# Designing a minibinder for the ascorbate-specific PTS system EIIA component of Clostridia

Target sequence: MTRKLKLRCIMEFIKKHNIKTGVAAKDWREAIGKAGQVLLDEGSIEEEYVTQMIEAVQQLGPYIVIAPGIAFAHARPSDLVKKECLSMITLKHPVSFGAGENDPVYVVFAFGATDSTGHLEGLSEIIRFLEQEKNLEKLRAETDSETIYQLMNCK

Starting binder sequence: DDEEMLKMAMEMLEEAEEAYKEANKNKGNDDGDDPEEAYFLYLFAPTLYLKVLLKVLKKRRKKQ

Predicted starting complex, target first:
Amino acid sequence: MTRKLKLRCIMEFIKKHNIKTGVAAKDWREAIGKAGQVLLDEGSIEEEYVTQMIEAVQQLGPYIVIAPGIAFAHARPSDLVKKECLSMITLKHPVSFGAGENDPVYVVFAFGATDSTGHLEGLSEIIRFLEQEKNLEKLRAETDSETIYQLMNCK
Amino acid sequence: DDEEMLKMAMEMLEEAEEAYKEANKNKGNDDGDDPEEAYFLYLFAPTLYLKVLLKVLKKRRKKQ
Repeated sequence: MTRKLKLRCIMEFIKKHNIKTGVAAKDWREAIGKAGQVLLDEGSIEEEYVTQMIEAVQQLGPYIVIAPGIAFAHARPSDLVKKECLSMITLKHPVSFGAGENDPVYVVFAFGATDSTGHLEGLSEIIRFLEQEKNLEKLRAETDSETIYQLMNCK
Repeated sequence: DDEEMLKMAMEMLEEAEEAYKEANKNKGNDDGDDPEEAYFLYLFAPTLYLKVLLKVLKKRRKKQ
């Protein structure tokens, strides 16, 4: 059944202005806040959505850390998300989220969805990028957001 | 089976959406009803999907 897992080439998985590199954050709360601020600045979410992302981790622990070094911040779907959106920051210094063996985190994505499934295609493409160790190594080392943008969105 | 787990994670996301819509439709009074189960499904289902997808893709790379 390999055809259902065929890689989809989406010209732009993540917008250039939604990639920030070398971001300073002193803790996980600030890291989520800065990843969410990117989406707030482009007008895709309201400020309370950022608050909700942080509150979810405060309540439930670091469930958003999906693999060593990688977090996907989000909150429940709501009217606080104006349009489907995705941001990515790399951290100048990796940050502990309290995620055990997955700590420390050095890449934080933030996403907002207008429904529960419509955004999965874009997130799946990000996962396909991240599963290749060479790409993770570049994310840890690269400080130029344009280079990362091209790496993620260009074959 | 990882393919089955991925399908289950997608079904969880769809169930979470249905539960949320149902809770909002039944919100007839303002006394603070809280669809806790739907909230937790909305928060965990995307994470589960991404974790399983990553695991599936890494497994396939090892077999190449």

All structures and binding outcomes were computed from a model, not measured.

## Step 1

Mutating binder Glu3 to Asp, Tyr20 to Phe and Arg61 to Ala gave a poorer predicted binder than the starting design, the first baseline. The variant could not be placed reliably on the target. Glu3 and Tyr20 had made little or no contact, but Arg61, near the end of helix 2, had lain against target Glu131 and Gln132 and formed a salt bridge with the glutamate. Losing that charge pair was a plausible cause.

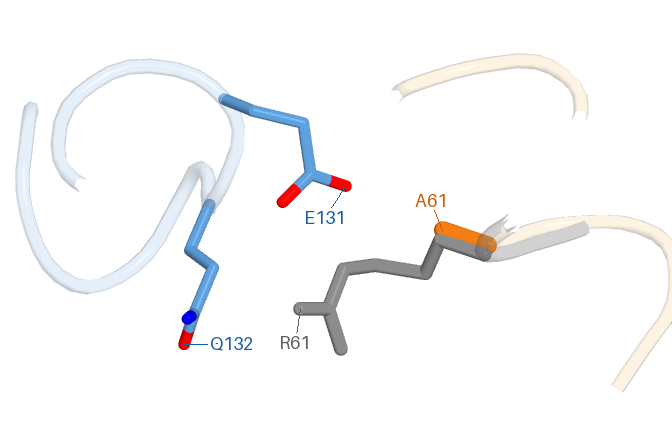
Arg61 to Ala beside target Glu131 and Gln132, with the old side chain gray, the new one orange and target residues blue. Each close-up shows one of several predicted models, with close polar atoms joined by dashes; the text follows the consensus of the predictions, so the two can differ.

## Step 2

Glu17 to Gln, Tyr49 to Leu and Arg60 to Gly produced a far poorer predicted binder, with no dependable docked structure. Glu17 had hydrogen-bonded to target Ser116, while Tyr49 had touched target Leu120 and hydrogen-bonded to Ser124, a bond leucine cannot make. Arg60 had no lasting contact, but glycine may have weakened its helix.

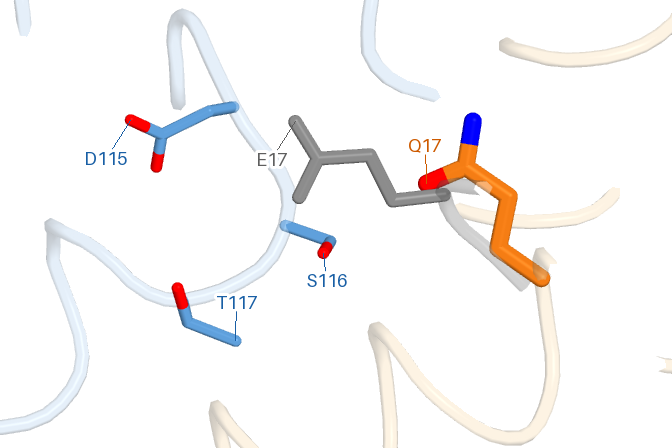
Glu17 to Gln near target Asp115, Ser116 and Thr117, with the variant superimposed on the earlier pose.

## Step 3

With Leu13 to Gln and Leu57 to Arg, the design was a much poorer predicted binder, and its placement was uncertain. Leu13 in helix 1 had met target Leu120, and Leu57 in helix 2 had rested on target Ile127, Arg128 and Glu131. Both mutations put polar groups into hydrophobic contacts, and Arg57 may also have been repelled by Arg128.

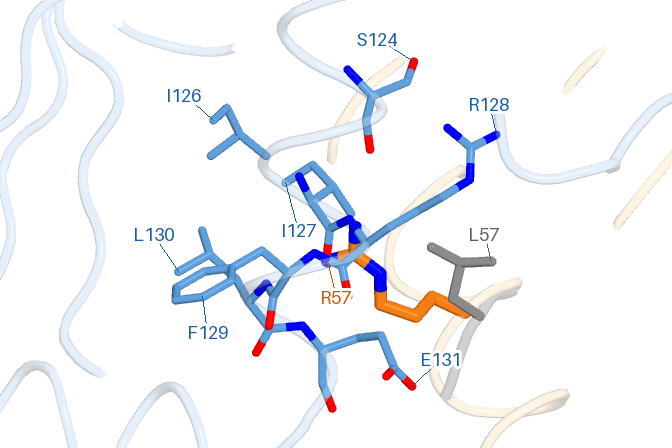
Leu57 to Arg, overlaid on the earlier pose, near target Ser124, Ile127, Arg128 and Glu131.

## Step 4

Leu13 to Thr and Leu53 to Trp made a poorer predicted binder, again without a reliable pose. Threonine offered less hydrophobic surface to target Leu120, and tryptophan may have been too large for the space Leu53 had filled against target Ser124 and Ile127.

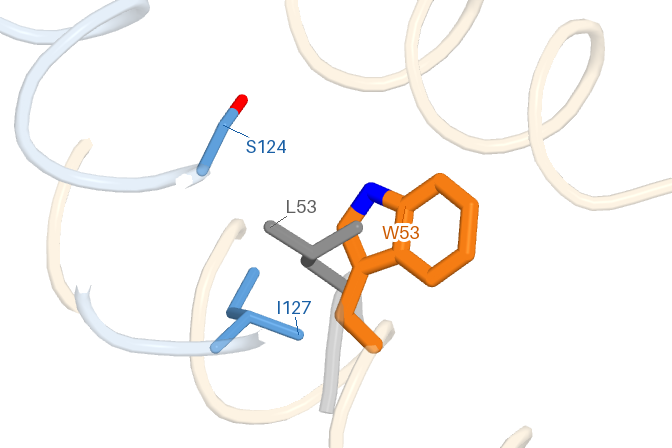
Leu53 to Trp beside target Ser124 and Ile127.

## Step 5

A far poorer predicted binder resulted from Tyr39 to Gln, Tyr42 to Thr and Tyr49 to Ile. No convincing complex emerged. Tyr39 and Tyr42 had both leaned on target Arg76, with Tyr42 also covering Pro77, and Tyr49 had met target Leu120 and Ser124. Removing all three rings probably cost too much contact surface.

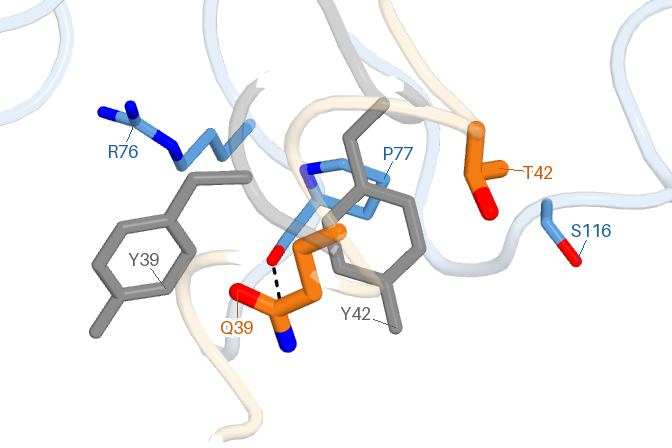
Tyr42 to Thr and Tyr39 to Gln near target Arg76, Pro77 and Ser116.

## Step 6

Pro46 to His and Leu54 to Phe, both in helix 2, gave a better predicted binder, which became the baseline. Proline had touched only target His74. Histidine kept that contact, reached Phe111, His119 and Leu120, and hydrogen-bonded to His119. Phe54 retained leucine's contacts with target Ile127 and Glu131 and added Ala67 and Leu130.

Both larger side chains appeared to fill unused space, and replacing proline may have steadied the helix, though their contributions could not be separated. The gain came despite the loss of hydrogen bonds from binder Tyr49 to target Ser124 and from binder Leu43 to target His74, the latter a backbone bond.

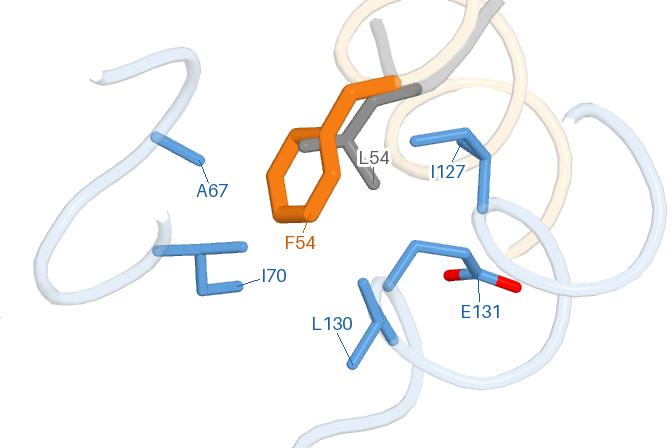
Leu54 to Phe among target Ala67, Ile70, Ile127, Leu130 and Glu131.

## Step 7

Tyr39 to Trp, Lys51 to Ala and Arg61 to Phe yielded a far poorer predicted binder than the new baseline. Its position on the target was unresolved. Alanine lacked the long chain that Lys51 had laid against target Ile66, phenylalanine could not form a salt bridge with target Glu131, and tryptophan added bulk beside target Arg76. Any of these could have contributed.

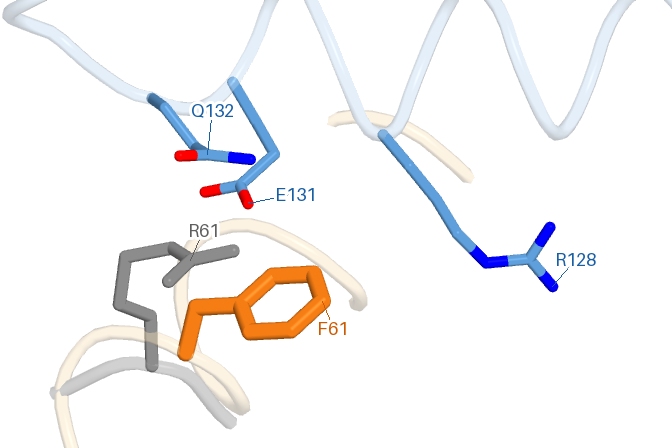
Arg61 to Phe near target Arg128, Glu131 and Gln132.

## Step 8

The combination of Glu36 to Gln, Tyr42 to Phe and Lys51 to Asp was also a much poorer predicted binder, with no trustworthy pose. Glu36 had only grazed target Gln59, and position 42 kept a ring suited to target Pro77. The likeliest culprit was the short, charged Asp51, a poor partner for target Ile66.

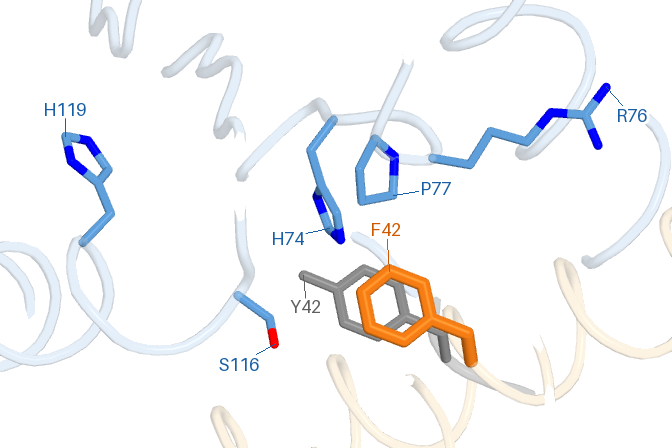
Tyr42 to Phe near target His74, Arg76, Pro77, Ser116 and His119.

## Step 9

Met10 to Leu, Tyr39 to Ile and Lys55 to Ile created a far better predicted binder, and all three were carried forward. Ile39 touched target Arg76 as tyrosine had, Leu10 made less contact with target Leu120 than methionine had, and position 55 still had no steady partner. Elsewhere, binder Asp34 gained a salt bridge with Arg76, and binder Phe44 regained contact with target Tyr63. A smaller residue at 39 may have let the binder's loop approach Arg76, but the contacts did not fully explain so large a gain.

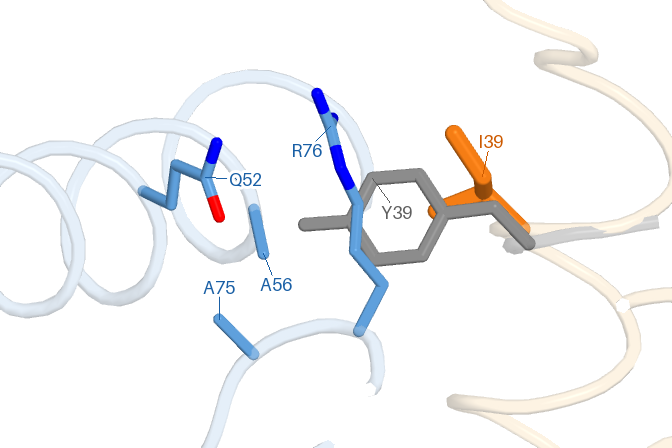
Tyr39 to Ile near target Gln52, Ala56, Ala75 and Arg76.

## Step 10

Asp34 to Val, Phe44 to Leu and Thr47 to Asn gave a better predicted binder and a new baseline. Thr47 had touched only target Tyr63; asparagine also reached Ile66 and His74 and hydrogen-bonded to the backbone of Phe72. Its amide thus found a polar partner among largely hydrophobic residues, which may have helped. Leu44 preserved phenylalanine's contacts with target Leu60 and Tyr63. Val34 gave up the salt bridge to target Arg76, but binder Asp33 took it over, and binder Tyr20 gained a hydrogen bond to the same arginine.

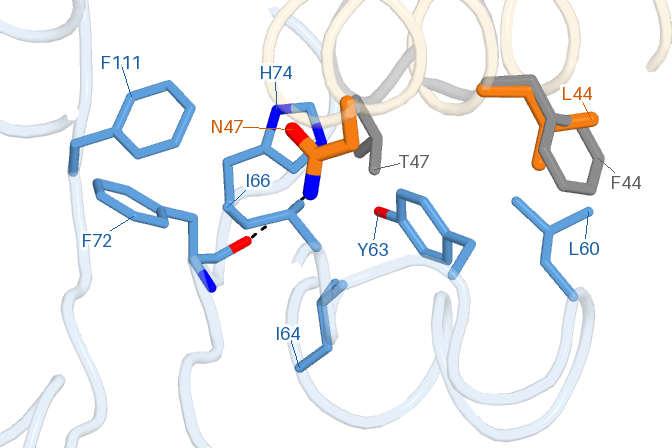
Thr47 to Asn and Phe44 to Leu near target Leu60, Tyr63, Ile66, Phe72 and His74.

## Step 11

After Met5 to Arg, Glu17 to Ala and Phe40 to Asp, the design was a comparable predicted binder, and the baseline stayed. Position 5 remained outside the interface, Ala17 loosened the contact with target Ser116, and Asp40 kept target Leu60 but lost Gln59. Binder Tyr42 picked up Ser116, while the polar links from binder Tyr20 and Asp33 to target Arg76 disappeared, suggesting that they were dispensable here.

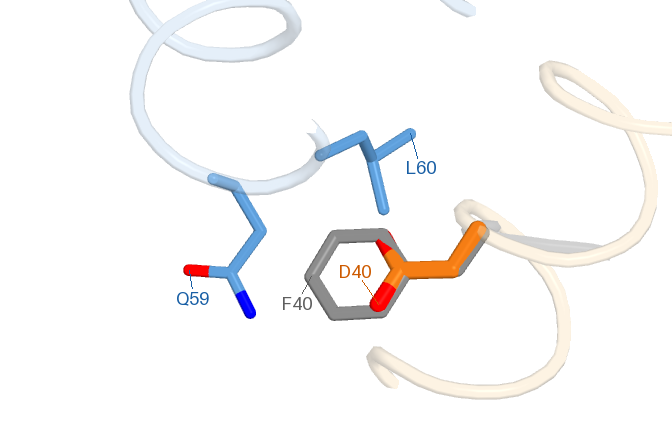
Phe40 to Asp beside target Gln59 and Leu60.

## Step 12

Glu14 to Lys, Tyr20 to Phe and Lys62 to Ala left predicted binding about the same and were not kept. Positions 14 and 62 had no steady target contact. Phe20 lost the hydrogen bonds to target Arg76 and the Pro77 backbone but still lay against both residues, so the hydroxyl appeared unnecessary. Small gains and losses elsewhere may have offset each other.

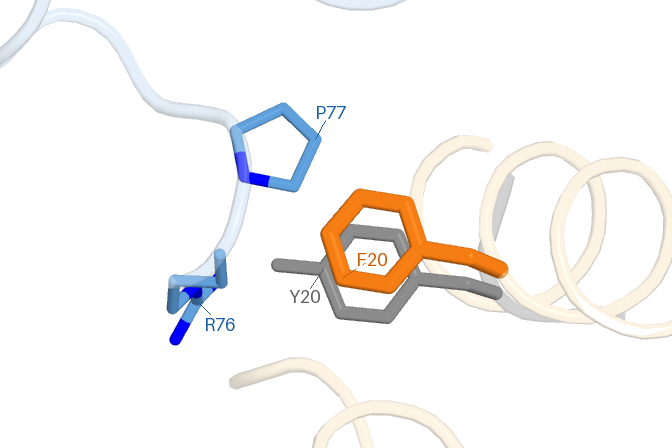
Tyr20 to Phe beside target Arg76 and Pro77.

## Step 13

Leu13 to Phe with Lys21 to Asp made neither a better nor a poorer predicted binder, leaving the baseline in place. Phe13 maintained the hydrophobic contact with target Leu120. Asp21 hydrogen-bonded to target Ser116, which lysine had only brushed, without evident benefit.

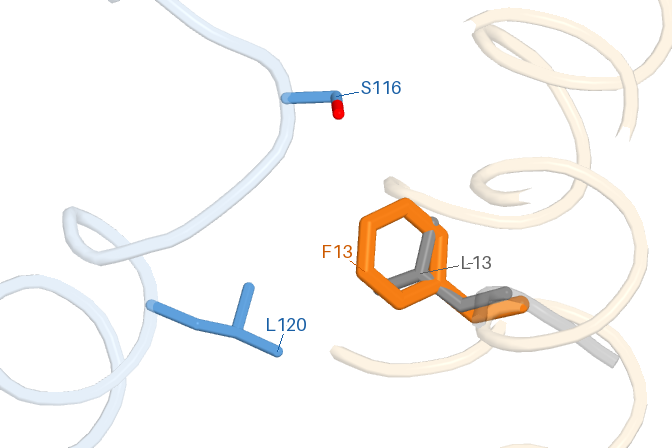
Leu13 to Phe near target Ser116 and Leu120.

## Step 14

Lys21 to Tyr, Val34 to Lys and Ile39 to Val resulted in a poorer predicted binder. Positions 21 and 34 lost their faint contacts with target Ser116 and Arg76, respectively, while Val39 still touched Arg76. The polar links from binder Tyr20 and Asp33 to Arg76 broke, but that had been tolerated in step 11. Repulsion between Lys34 and the arginine, or the smaller surface of valine, may have mattered more.

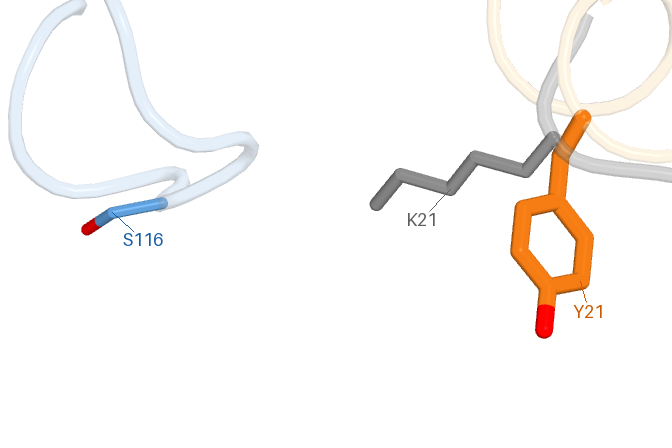
Lys21 to Tyr near target Ser116.

## Step 15

Combining Leu13 to Phe, Tyr20 to Phe and Phe40 to Asp gave an essentially equivalent predicted binder, which was not adopted. Phe13 still met target Leu120, Phe20 covered target Arg76 and Pro77 without hydrogen bonds, and Asp40 retained target Leu60 but not Gln59. The result supported the tolerance seen earlier at these positions.

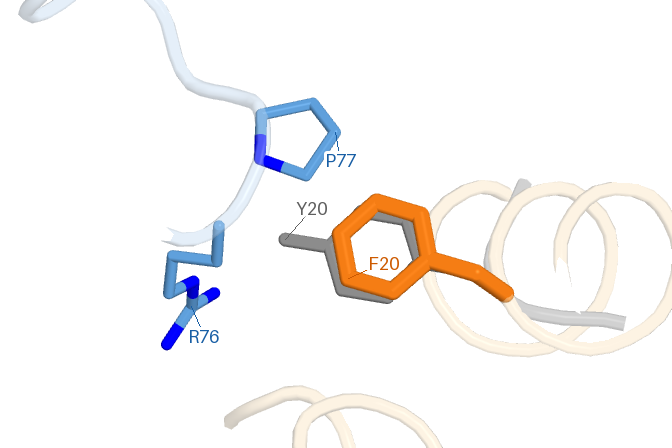
Tyr20 to Phe against target Arg76 and Pro77.

## Step 16

Glu17 to Asp, Ile39 to Ala and Leu43 to Phe made a far poorer predicted binder. Leu43 had nestled among target Leu60, Tyr63, His74 and Ala75; phenylalanine lost Tyr63 and reached Ala56 instead, suggesting a worse fit. Asp17 shifted from target Ser116 to Thr117, and Ala39 still touched target Arg76, although the polar links to that arginine broke. A new hydrogen bond from binder Asn47 to His74 did not compensate.

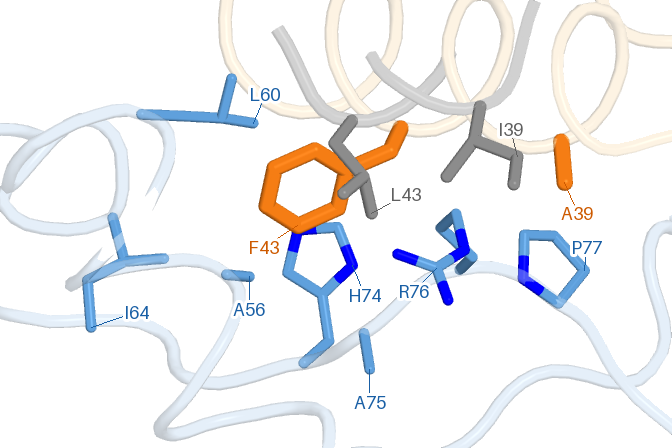
Leu43 to Phe and Ile39 to Ala near target Ala56, Leu60, His74, Ala75 and Arg76.

## Step 17

A poorer predicted binder came from Tyr42 to Gln and Phe54 to Tyr. Gln42 only skimmed target Pro77, on which the ring had rested, and binder Tyr20 lost its hold on that proline too. Tyr54 gained target Pro68 but lost Ile66 and Leu130, perhaps because its hydroxyl was ill suited to this hydrophobic patch.

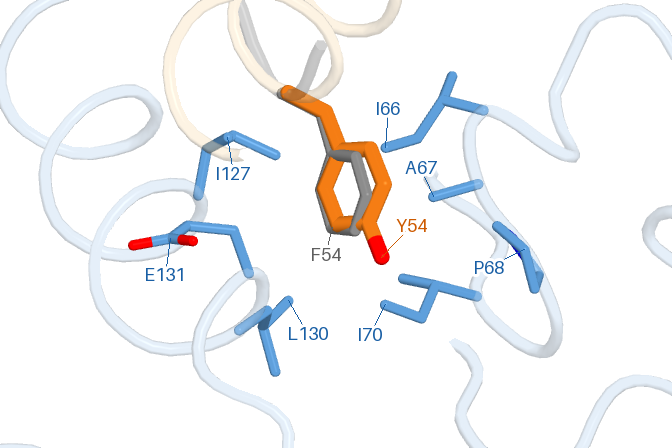
Phe54 to Tyr near target Ile66, Ala67, Pro68, Ile127, Leu130 and Glu131.

## Step 18

With Phe40 to Gln, Leu43 to Trp and Tyr49 to Glu, the variant was a far poorer predicted binder that could not be docked reliably. Position 40 had already tolerated a polar residue, so the other mutations were likelier causes. Tryptophan may have crowded the site between target Leu60, Tyr63, His74 and Ala75, and Glu49 placed a charge near target Leu120, which tyrosine had touched lightly.

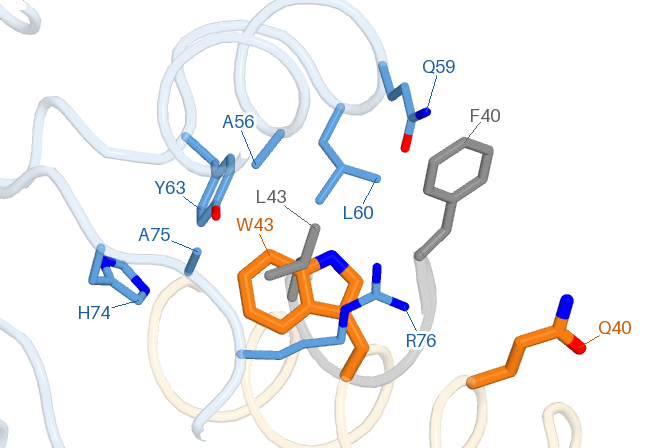
Leu43 to Trp and Phe40 to Gln near target Gln59, Leu60, Tyr63, His74 and Ala75.

## The final design

The best design was the baseline from step 10, which carried the mutations of steps 6, 9 and 10. It was a far better predicted binder than the start, with a confidently modelled interface.

Final binder sequence: DDEEMLKMALEMLEEAEEAYKEANKNKGNDDGDVPEEAIFLYLLAHNLYLKVLFIVLKKRRKKQ

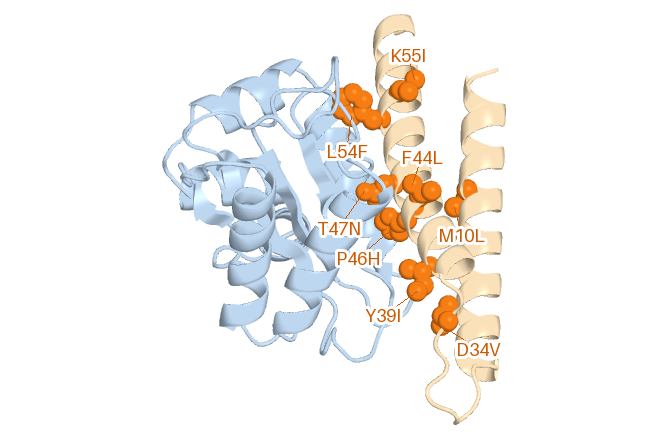
The final complex, with the target pale blue, the binder pale orange and side chains that differ from the start as orange spheres.

## What this target wants from a binder

The predictions favored an interface carried by helix 2, although mutations always came in groups and individual preferences remain inferences. Binder Leu43 and Leu44 covered target Leu60 and Tyr63, while binder Leu50, Leu53, Phe54 and Leu57 formed a hydrophobic strip around target Ile127. Between them, the models favored polar side chains with specific partners: His46 for target His119 and Asn47 for the target Phe72 backbone.

At the edges, the preferred binder residues were a hydrophobic one at 13 against target Leu120, Ile39 and Tyr42 by target Arg76 and Pro77, the long Lys51 against target Ile66, and Arg61 paired with target Glu131. Position 40 tolerated aspartate and position 20 phenylalanine, and added hydrogen bonds at the rim did not necessarily help.

The predictions argued against aromatic residues at binder position 43, tryptophan at 53, tyrosine at 54, polar residues at 13 or 57, and shortening Lys51. Every variant that replaced Tyr42, Tyr49 or Arg61 was also a poorer predicted binder, so these were best left in place.